# Editing a minibinder against an ArsR family regulator

The target is an ArsR family DNA-binding transcriptional regulator from Thermomonosporaceae, possibly just one domain of it. The binding site is a largely nonpolar stretch of helical surface, bordered by polar side chains and proline-rich loops.

Target sequence: MPDQATGGPREAAQLGCGAAVEPPSEKLREFLKGLASEQRQQMLELFAGGVELTVGTVAERLGIGQSNASQQLALLRRGGLLTSRKDGKQVRYRVDTLAVERSLTELQNYLRTCCPPSDTGDG

Starting binder, 93 residues: NIFEVLDEYLNNLKLYFSGKISKETLKKLKKEVFKKYKKEIEKLEEKYGENLEEHAEEMAEEYKEEYGYSDEYAEVLKIAFLIFGRSIKALSQ

Helix 1 of the binder lies along the target helix bearing Val100, Leu104, Gln108 and Arg112. Binder helix 4 runs across target Leu32, Leu35, Ala36, Tyr110 and Leu111, while the end of helix 3 and the following loop meet target Cys114 and Pro116.

All structures and outcomes here come from computation, and none was measured in an experiment. Each round edits the best binder so far, called the reference, and is judged against it.

## Round 1: p.Phe3Gln/p.Gly68Glu

Binder Phe3, in helix 1, rests on target Cys115 and Pro116, and Gly68, in a loop, grazes target Gly18. The calculation rates the pair level with the reference, which stays.

Gln3 only brushes target Leu111, Cys115 and Pro116, and Glu68 skims Gly16 and Gly18. Elsewhere, binder Arg86 gains a salt bridge to target Glu38. The aromatic ring seems dispensable, although other changes could mask its loss.

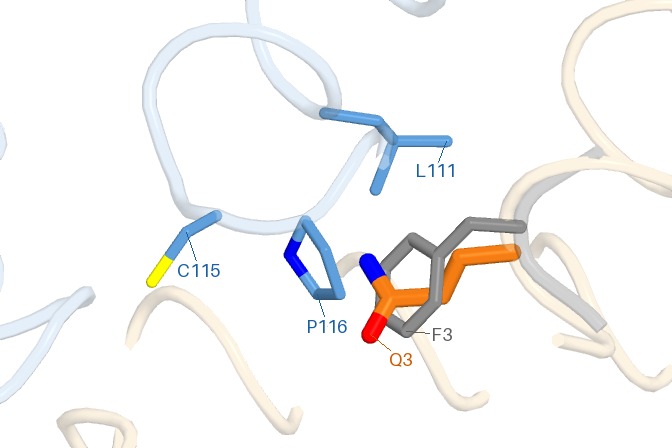
Position 3 in p.Phe3Gln, with the old side chain gray, the new one orange, and target Leu111, Cys115 and Pro116 blue. Each close-up shows one of several predicted models, with close polar atoms joined by dashes; the description keeps to bonds found in a majority of the models.

## Round 2: p.Asn11Ser

Asn11, in binder helix 1, hydrogen-bonds to target Gln108. Serine makes no appreciable difference to the prediction and is not adopted.

Its hydroxyl keeps the bond to Gln108, which suggests that either small polar side chain can do this job.

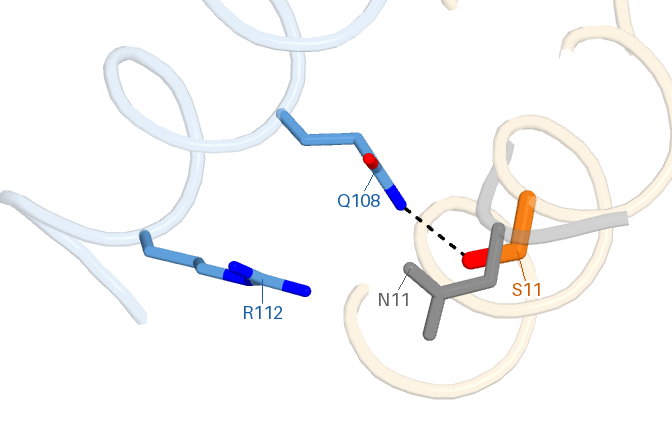
The p.Asn11Ser edit beside target Gln108 and Arg112.

## Round 3: p.Phe17Met

Further along helix 1, Phe17 lies against target Val100 and Leu104. The variant comes out about even, so phenylalanine remains.

Met17 keeps the contact with Val100 but not with Leu104. A flexible, nonpolar side chain apparently covers enough of this hydrophobic patch to stand in for the ring.

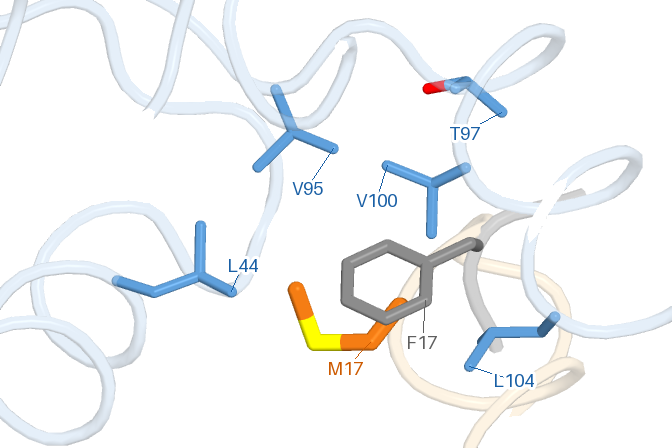
The p.Phe17Met edit among target Leu44, Val95, Thr97, Val100 and Leu104.

## Round 4: p.Phe17Arg/p.Ser70Thr

Phe17, with its contacts to target Val100 and Leu104, is replaced together with Ser70, a binder loop residue just within reach of target Gly18. The calculation strongly disfavors the pair, and it is dropped.

The variant cannot be placed on the target with confidence, so its contacts are unknown. A charge on a hydrophobic patch is a plausible cause, but the threonine may contribute too.

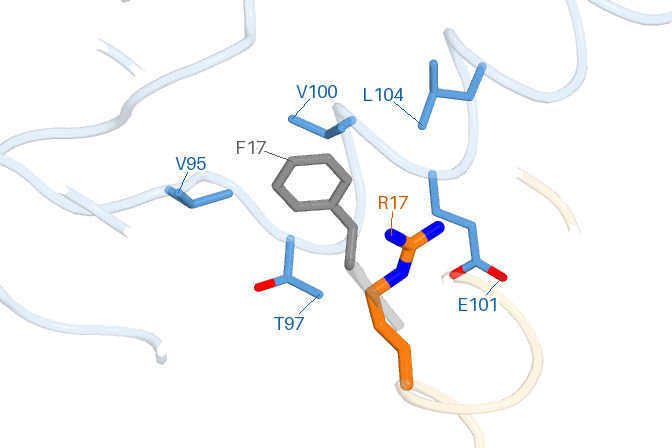
The p.Phe17Arg edit near target Val100, Glu101 and Leu104, with the variant laid onto the reference pose.

## Round 5: p.Phe3Asp

This time Phe3, the ring against target Cys115 and Pro116, changes alone. The variant comes out far behind in the prediction and is discarded.

Asp3 hardly reaches Cys115, while binder Ser70 gains hydrogen bonds to the backbone of target Gly18. Since glutamine was tolerated in round 1, losing the ring is probably not the whole explanation. A short, charged side chain may be costly to strip of water beside this nonpolar loop.

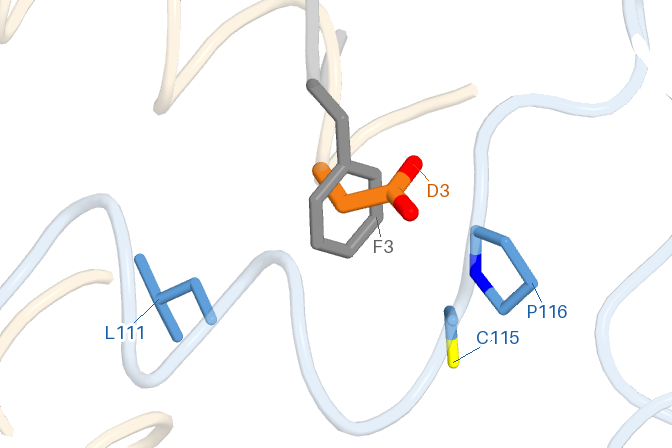
The p.Phe3Asp edit beside target Leu111, Cys115 and Pro116.

## Round 6: p.Ile83Thr

Ile83, in binder helix 4, sits against target Leu35. The prediction is essentially unchanged, and so is the reference.

Thr83 gives up the Leu35 contact and hydrogen-bonds to target Gln41. With both nonpolar and polar neighbors available, one interaction seems to compensate for the other.

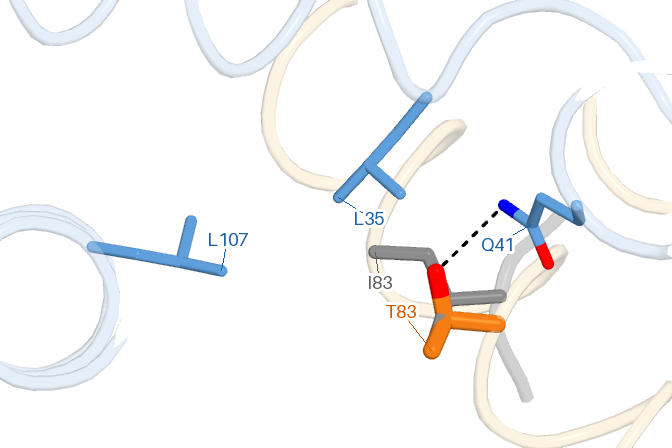
The p.Ile83Thr edit with target Leu35, Gln41 and Leu107.

## Round 7: p.Phe17Pro

Proline takes the place of Phe17, which covers target Val100 and Leu104. This edit is heavily disfavored by the calculation and is set aside.

Pro17 touches only Val100, and the binder shifts on the target. Methionine lost Leu104 without penalty, so the likelier problem is proline itself, which has little reach and lacks the backbone NH that a helix uses for hydrogen bonding.

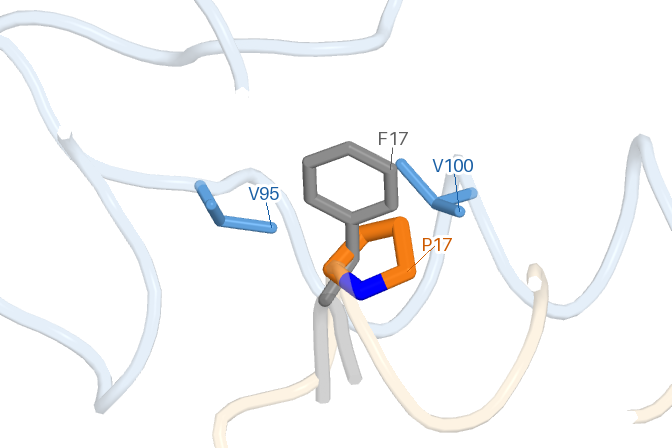
The p.Phe17Pro edit near target Val95 and Val100, with the old binder laid onto the new pose.

## Round 8: p.Glu4Gln/p.Asp7Ala

In helix 1, Glu4 brushes target Thr120. Asp7 nestles against target Gln108, hydrogen-bonds to it, and forms a salt bridge with Arg112. The pair comes out behind in the prediction and is not kept.

Gln4 has no lasting contact, and Ala7 merely grazes Gln108. Losing the aspartate's polar network is the likelier cause, though neither edit is tested alone.

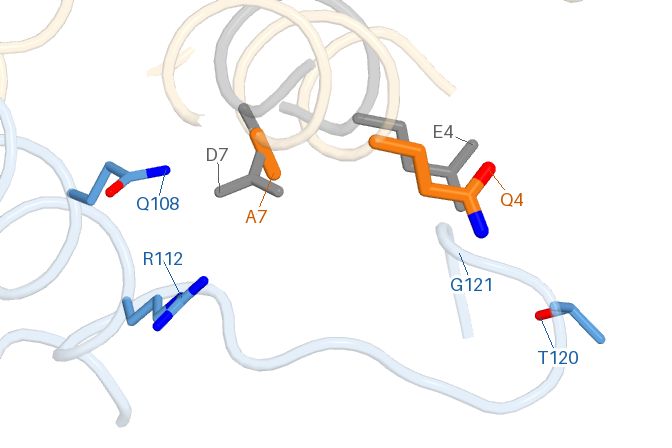
The p.Glu4Gln/p.Asp7Ala edits with target Gln108, Arg112, Thr120 and Gly121.

## Round 9: p.Tyr67Arg

Tyr67, in binder helix 3, leans on target Pro116. The calculation finds little to choose between variant and reference, so tyrosine stays.

Arg67 makes no steady contact with the target. Aromatic rings often pair well with proline, but this particular contact appears to be optional.

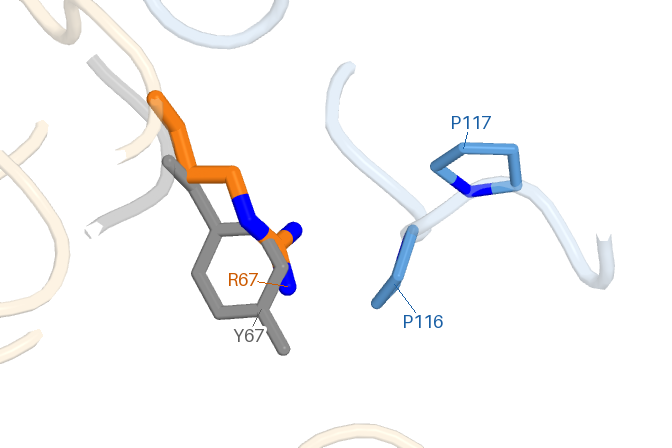
The p.Tyr67Arg edit beside target Pro116 and Pro117.

## Round 10: p.Asp7Leu/p.Lys14Tyr

Asp7 bonds to target Gln108 and Arg112. Two helical turns away, Lys14 lies on target Leu104 and Thr105 and hydrogen-bonds to Thr105 and Gln108. Replacing both puts the variant far behind in the prediction, and the reference stands.

Leu7 contacts target Leu107, Gln108 and Leu111. Tyr14 spreads over Thr97, Val100, Glu101 and Leu104, hydrogen-bonding to Glu101, while binder Leu10 loses touch with target Gln108. The new packing apparently cannot repay the polar bonds lost at both positions.

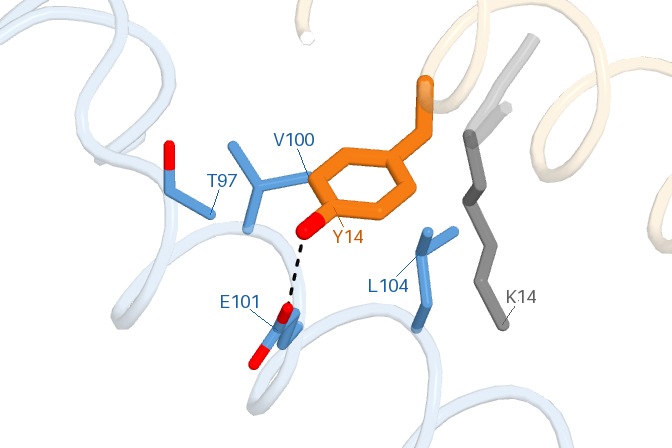
The p.Lys14Tyr edit near target Thr97, Val100, Glu101 and Leu104, with the old binder laid onto the new pose.

## Round 11: p.Leu13Phe/p.Lys14Val

Leu13, in helix 1, lightly touches target Leu104, and its neighbor Lys14 bonds to target Thr105 and Gln108. The calculation disfavors the pair, which goes no further.

Phe13 still only skims Leu104. Val14 rests on Glu101 and Leu104, but its side chain cannot hydrogen-bond. That loss may explain the result, though the added bulk at position 13 could also matter.

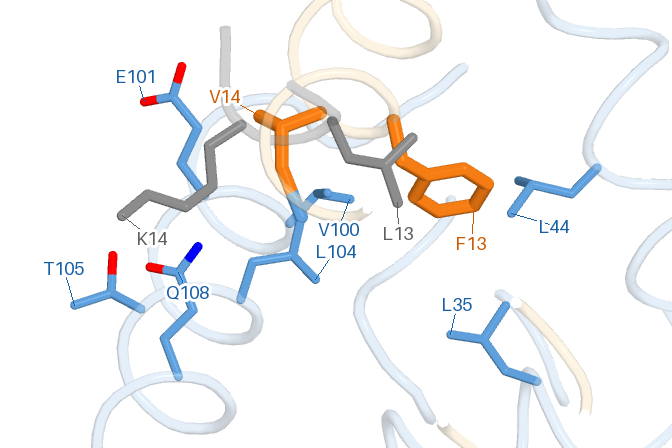
The p.Leu13Phe/p.Lys14Val edits with target Glu101, Leu104, Thr105 and Gln108.

## Round 12: p.Lys14Glu/p.Val76Thr

Lys14, partner of target Thr105 and Gln108, changes along with Val76, which sits in helix 4 among target Pro24, Leu32, Tyr110 and Leu111. The variant falls far behind in the prediction and is abandoned.

No reliable binding arrangement emerges. Glutamate reverses a charge near target Glu101, and threonine brings a hydroxyl into a hydrophobic hollow. Either or both could be responsible.

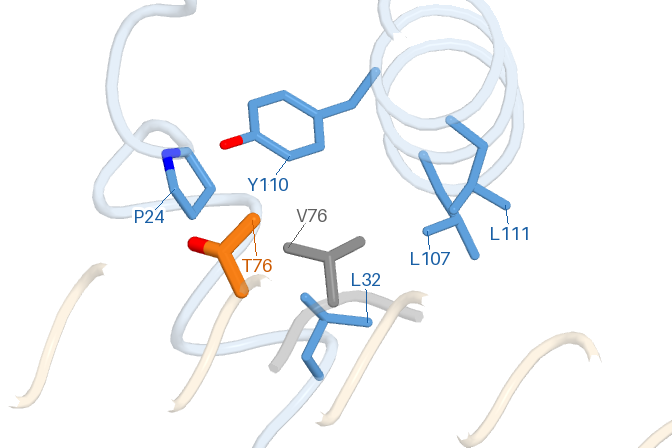
The p.Val76Thr edit among target Pro24, Leu32, Tyr110 and Leu111, with the variant laid onto the reference pose.

## Round 13: p.Tyr67Phe/p.Ile83Leu

Binder Tyr67 rests on target Pro116, and binder Ile83 on target Leu35. The pair is favored by the calculation and becomes the new reference.

Phe67 keeps the proline contact without the hydroxyl. Leu83 keeps Leu35 and also reaches target Gln41. Both edits preserve nonpolar character while adjusting shape, which may give a closer fit, but the gain cannot be assigned to either one.

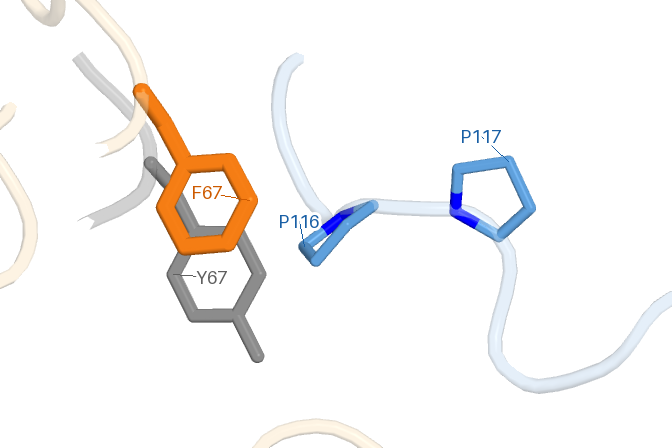
The p.Tyr67Phe edit beside target Pro116 and Pro117.

## Round 14: p.Phe84Leu

Phe84, in binder helix 4, has no consistent contact with the target. The variant comes out ahead in the prediction and takes over as the reference, retaining the round 13 edits.

Leu84 also stays clear of the target, but binder Arg86 gains a hydrogen bond to the backbone of target Leu35. The effect is presumably indirect: a smaller side chain may let helix 4 settle differently.

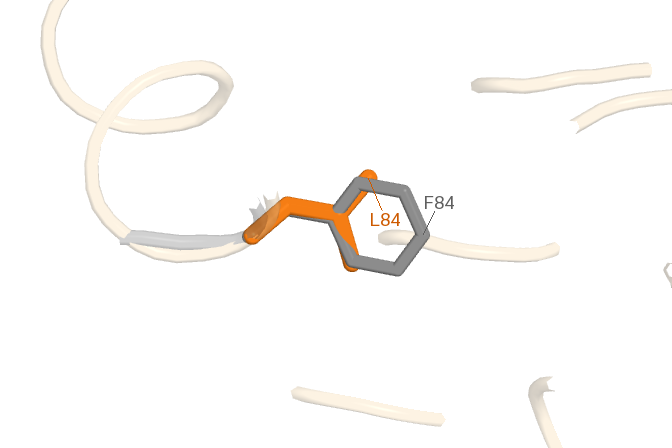
The p.Phe84Leu edit, with no target residue close enough to be drawn.

## Round 15: p.Leu77Val/p.Ile79Glu

In helix 4, Leu77 just reaches target Leu111, and Ile79 lies on target Leu32. The calculation disfavors this combination, leaving the reference in place.

Val77 and Glu79 keep those same contacts, and binder Tyr73 adds one to target Val21, so lost contacts do not explain the result. A carboxylate against leucine may be costly, as may valine's weaker preference for helices.

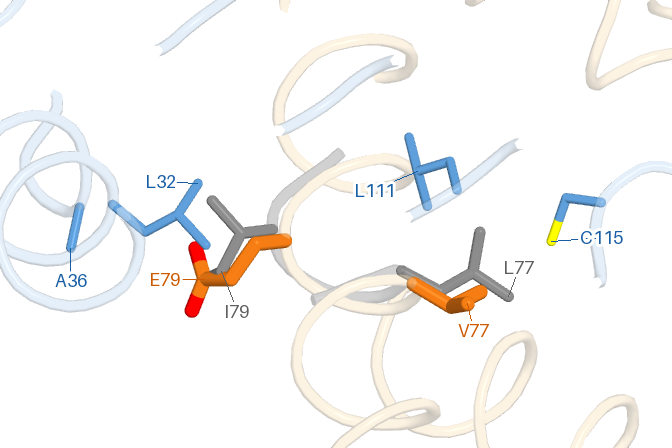
The p.Leu77Val/p.Ile79Glu edits with target Leu32, Ala36, Leu111 and Cys115.

## Round 16: p.Tyr16Phe

Tyr16, in helix 1, glances off target Ala48. Removing its hydroxyl leaves the prediction about where it was, and the edit is not carried forward.

Phe16 sits more firmly on Ala48, while binder Leu13 loses its packing against target Leu104. The two changes may cancel.

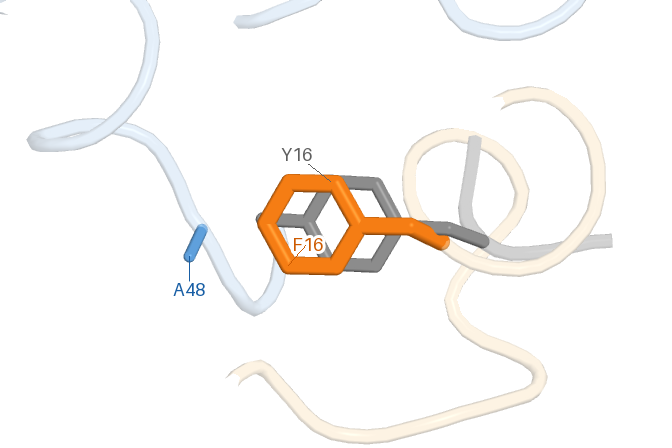
The p.Tyr16Phe edit beside target Ala48.

## Round 17: p.Tyr73Ile/p.Val76Tyr

Tyr73, in helix 4, lies against target Tyr110, Leu111 and Cys114 and hydrogen-bonds to the Leu111 backbone. Val76 now contacts target Pro24, Leu32 and Tyr110. The pair is strongly disfavored by the calculation and is rejected.

Ile73 touches only Val21 and Cys114, without the hydrogen bond. Tyr76 trades Leu32 for Leu28 and Leu107. Binder Asp7 gains packing on target Arg112, while binder Leu13 loses target Leu104. Removing a well-seated ring and crowding the neighboring hollow could both contribute.

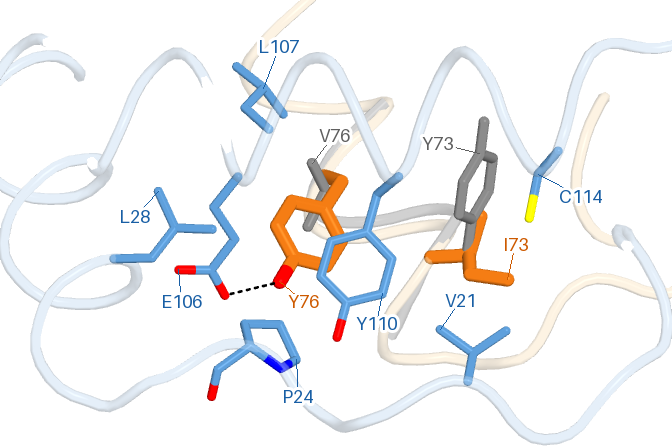
The p.Tyr73Ile/p.Val76Tyr edits among target Val21, Pro24, Leu28, Leu107, Tyr110 and Cys114.

## Round 18: p.Leu77Tyr

Leu77, in faint contact with target Leu111, now changes alone. The prediction puts the variant far behind, so leucine stays.

Tyr77 presses on target Leu111 and Cys114, but binder Tyr73 loses its packing on Leu111, and binder Leu13 its packing on target Leu104. Binder Glu53 also comes close to the like-charged target Glu38. The large ring seems to make its contacts by disturbing the fit around it.

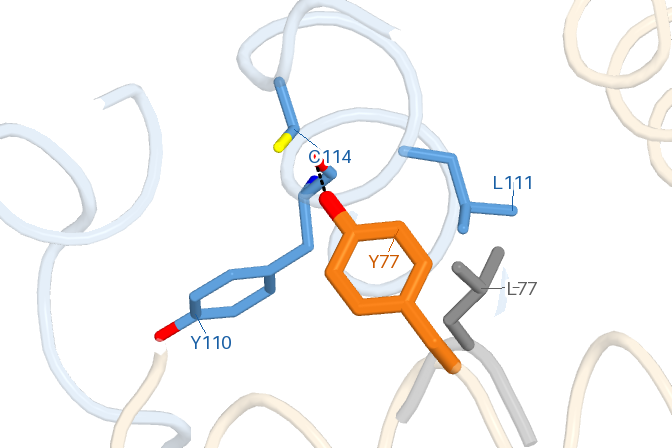
The p.Leu77Tyr edit beside target Tyr110, Leu111 and Cys114.

## Round 19: p.Lys23Ala/p.Val76Phe

Lys23, in binder helix 2, grazes target Glu45, and Val76 sits among target Pro24, Leu32 and Tyr110. The pair comes out behind in the prediction and is not retained.

Ala23 has no steady contact. Phe76 keeps valine's partners and adds target Leu28, Arg29 and Leu107. Binder Glu72 gains a salt bridge to target Arg29 but leaves Pro23, binder Phe17 trades target Leu44 for Thr97 and Glu101, and binder Lys14 loses its hydrogen bond to target Thr105. Bulk at position 76 may unsettle the wider interface, though the alanine's share is unknown.

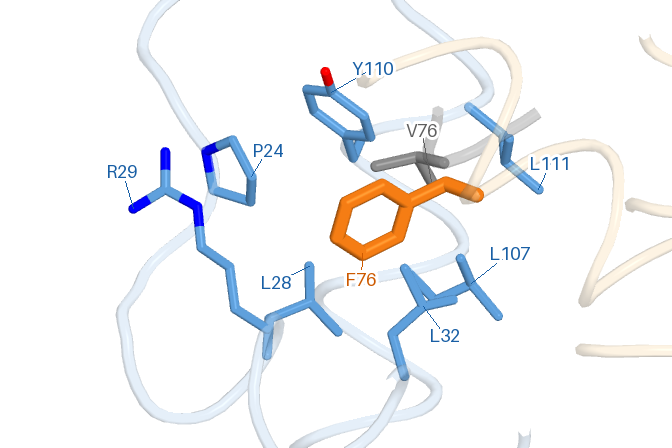
The p.Val76Phe edit among target Pro24, Leu28, Arg29, Leu32, Leu107 and Tyr110.

## What this target wants from a binder

The best design overall is the round 14 reference, p.Tyr67Phe/p.Ile83Leu/p.Phe84Leu. It comes out far ahead of the starting binder in the prediction, with a confidently modelled interface.

Final sequence: NIFEVLDEYLNNLKLYFSGKISKETLKKLKKEVFKKYKKEIEKLEEKYGENLEEHAEEMAEEYKEEFGYSDEYAEVLKIAFLLLGRSIKALSQ

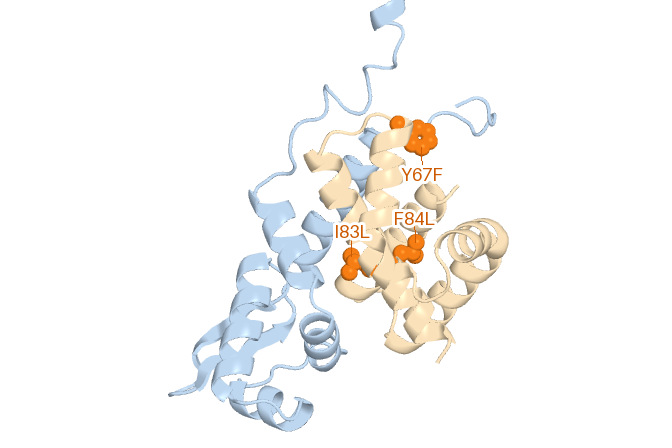
The final complex, with the target pale blue, the binder pale orange, and side chains that differ from the start as orange spheres.

On binder helix 1, the predictions favor a polar network around target Gln108: Asp7, which also pairs with target Arg112, asparagine or serine at 11, and Lys14, which also bonds to target Thr105. The evidence for Asp7 and Lys14 comes only from paired edits. Alongside them, Leu10 covers target Leu107, and position 17 suits a sizable nonpolar side chain, phenylalanine or methionine, against target Val100.

On helix 4, the predictions favor keeping Tyr73 at target Leu111, compact Val76 between target Pro24, Leu32 and Tyr110, and nonpolar Ile79 on target Leu32, again judging from paired edits. They also favor Phe67 and Leu83 together, and Leu84 away from the contact surface. Binder Tyr69 and Arg86, never edited, add hydrogen bonds to the target backbone.

The calculation argues against aspartate at 3, proline at 17 and tyrosine at 77. Less directly, it discourages charges at 17 and 79, and either a hydroxyl or an aromatic ring at 76. Overall, the predictions favor modest changes in nonpolar shape that leave the polar network intact, while larger side chains can touch more of this target and still fare worse.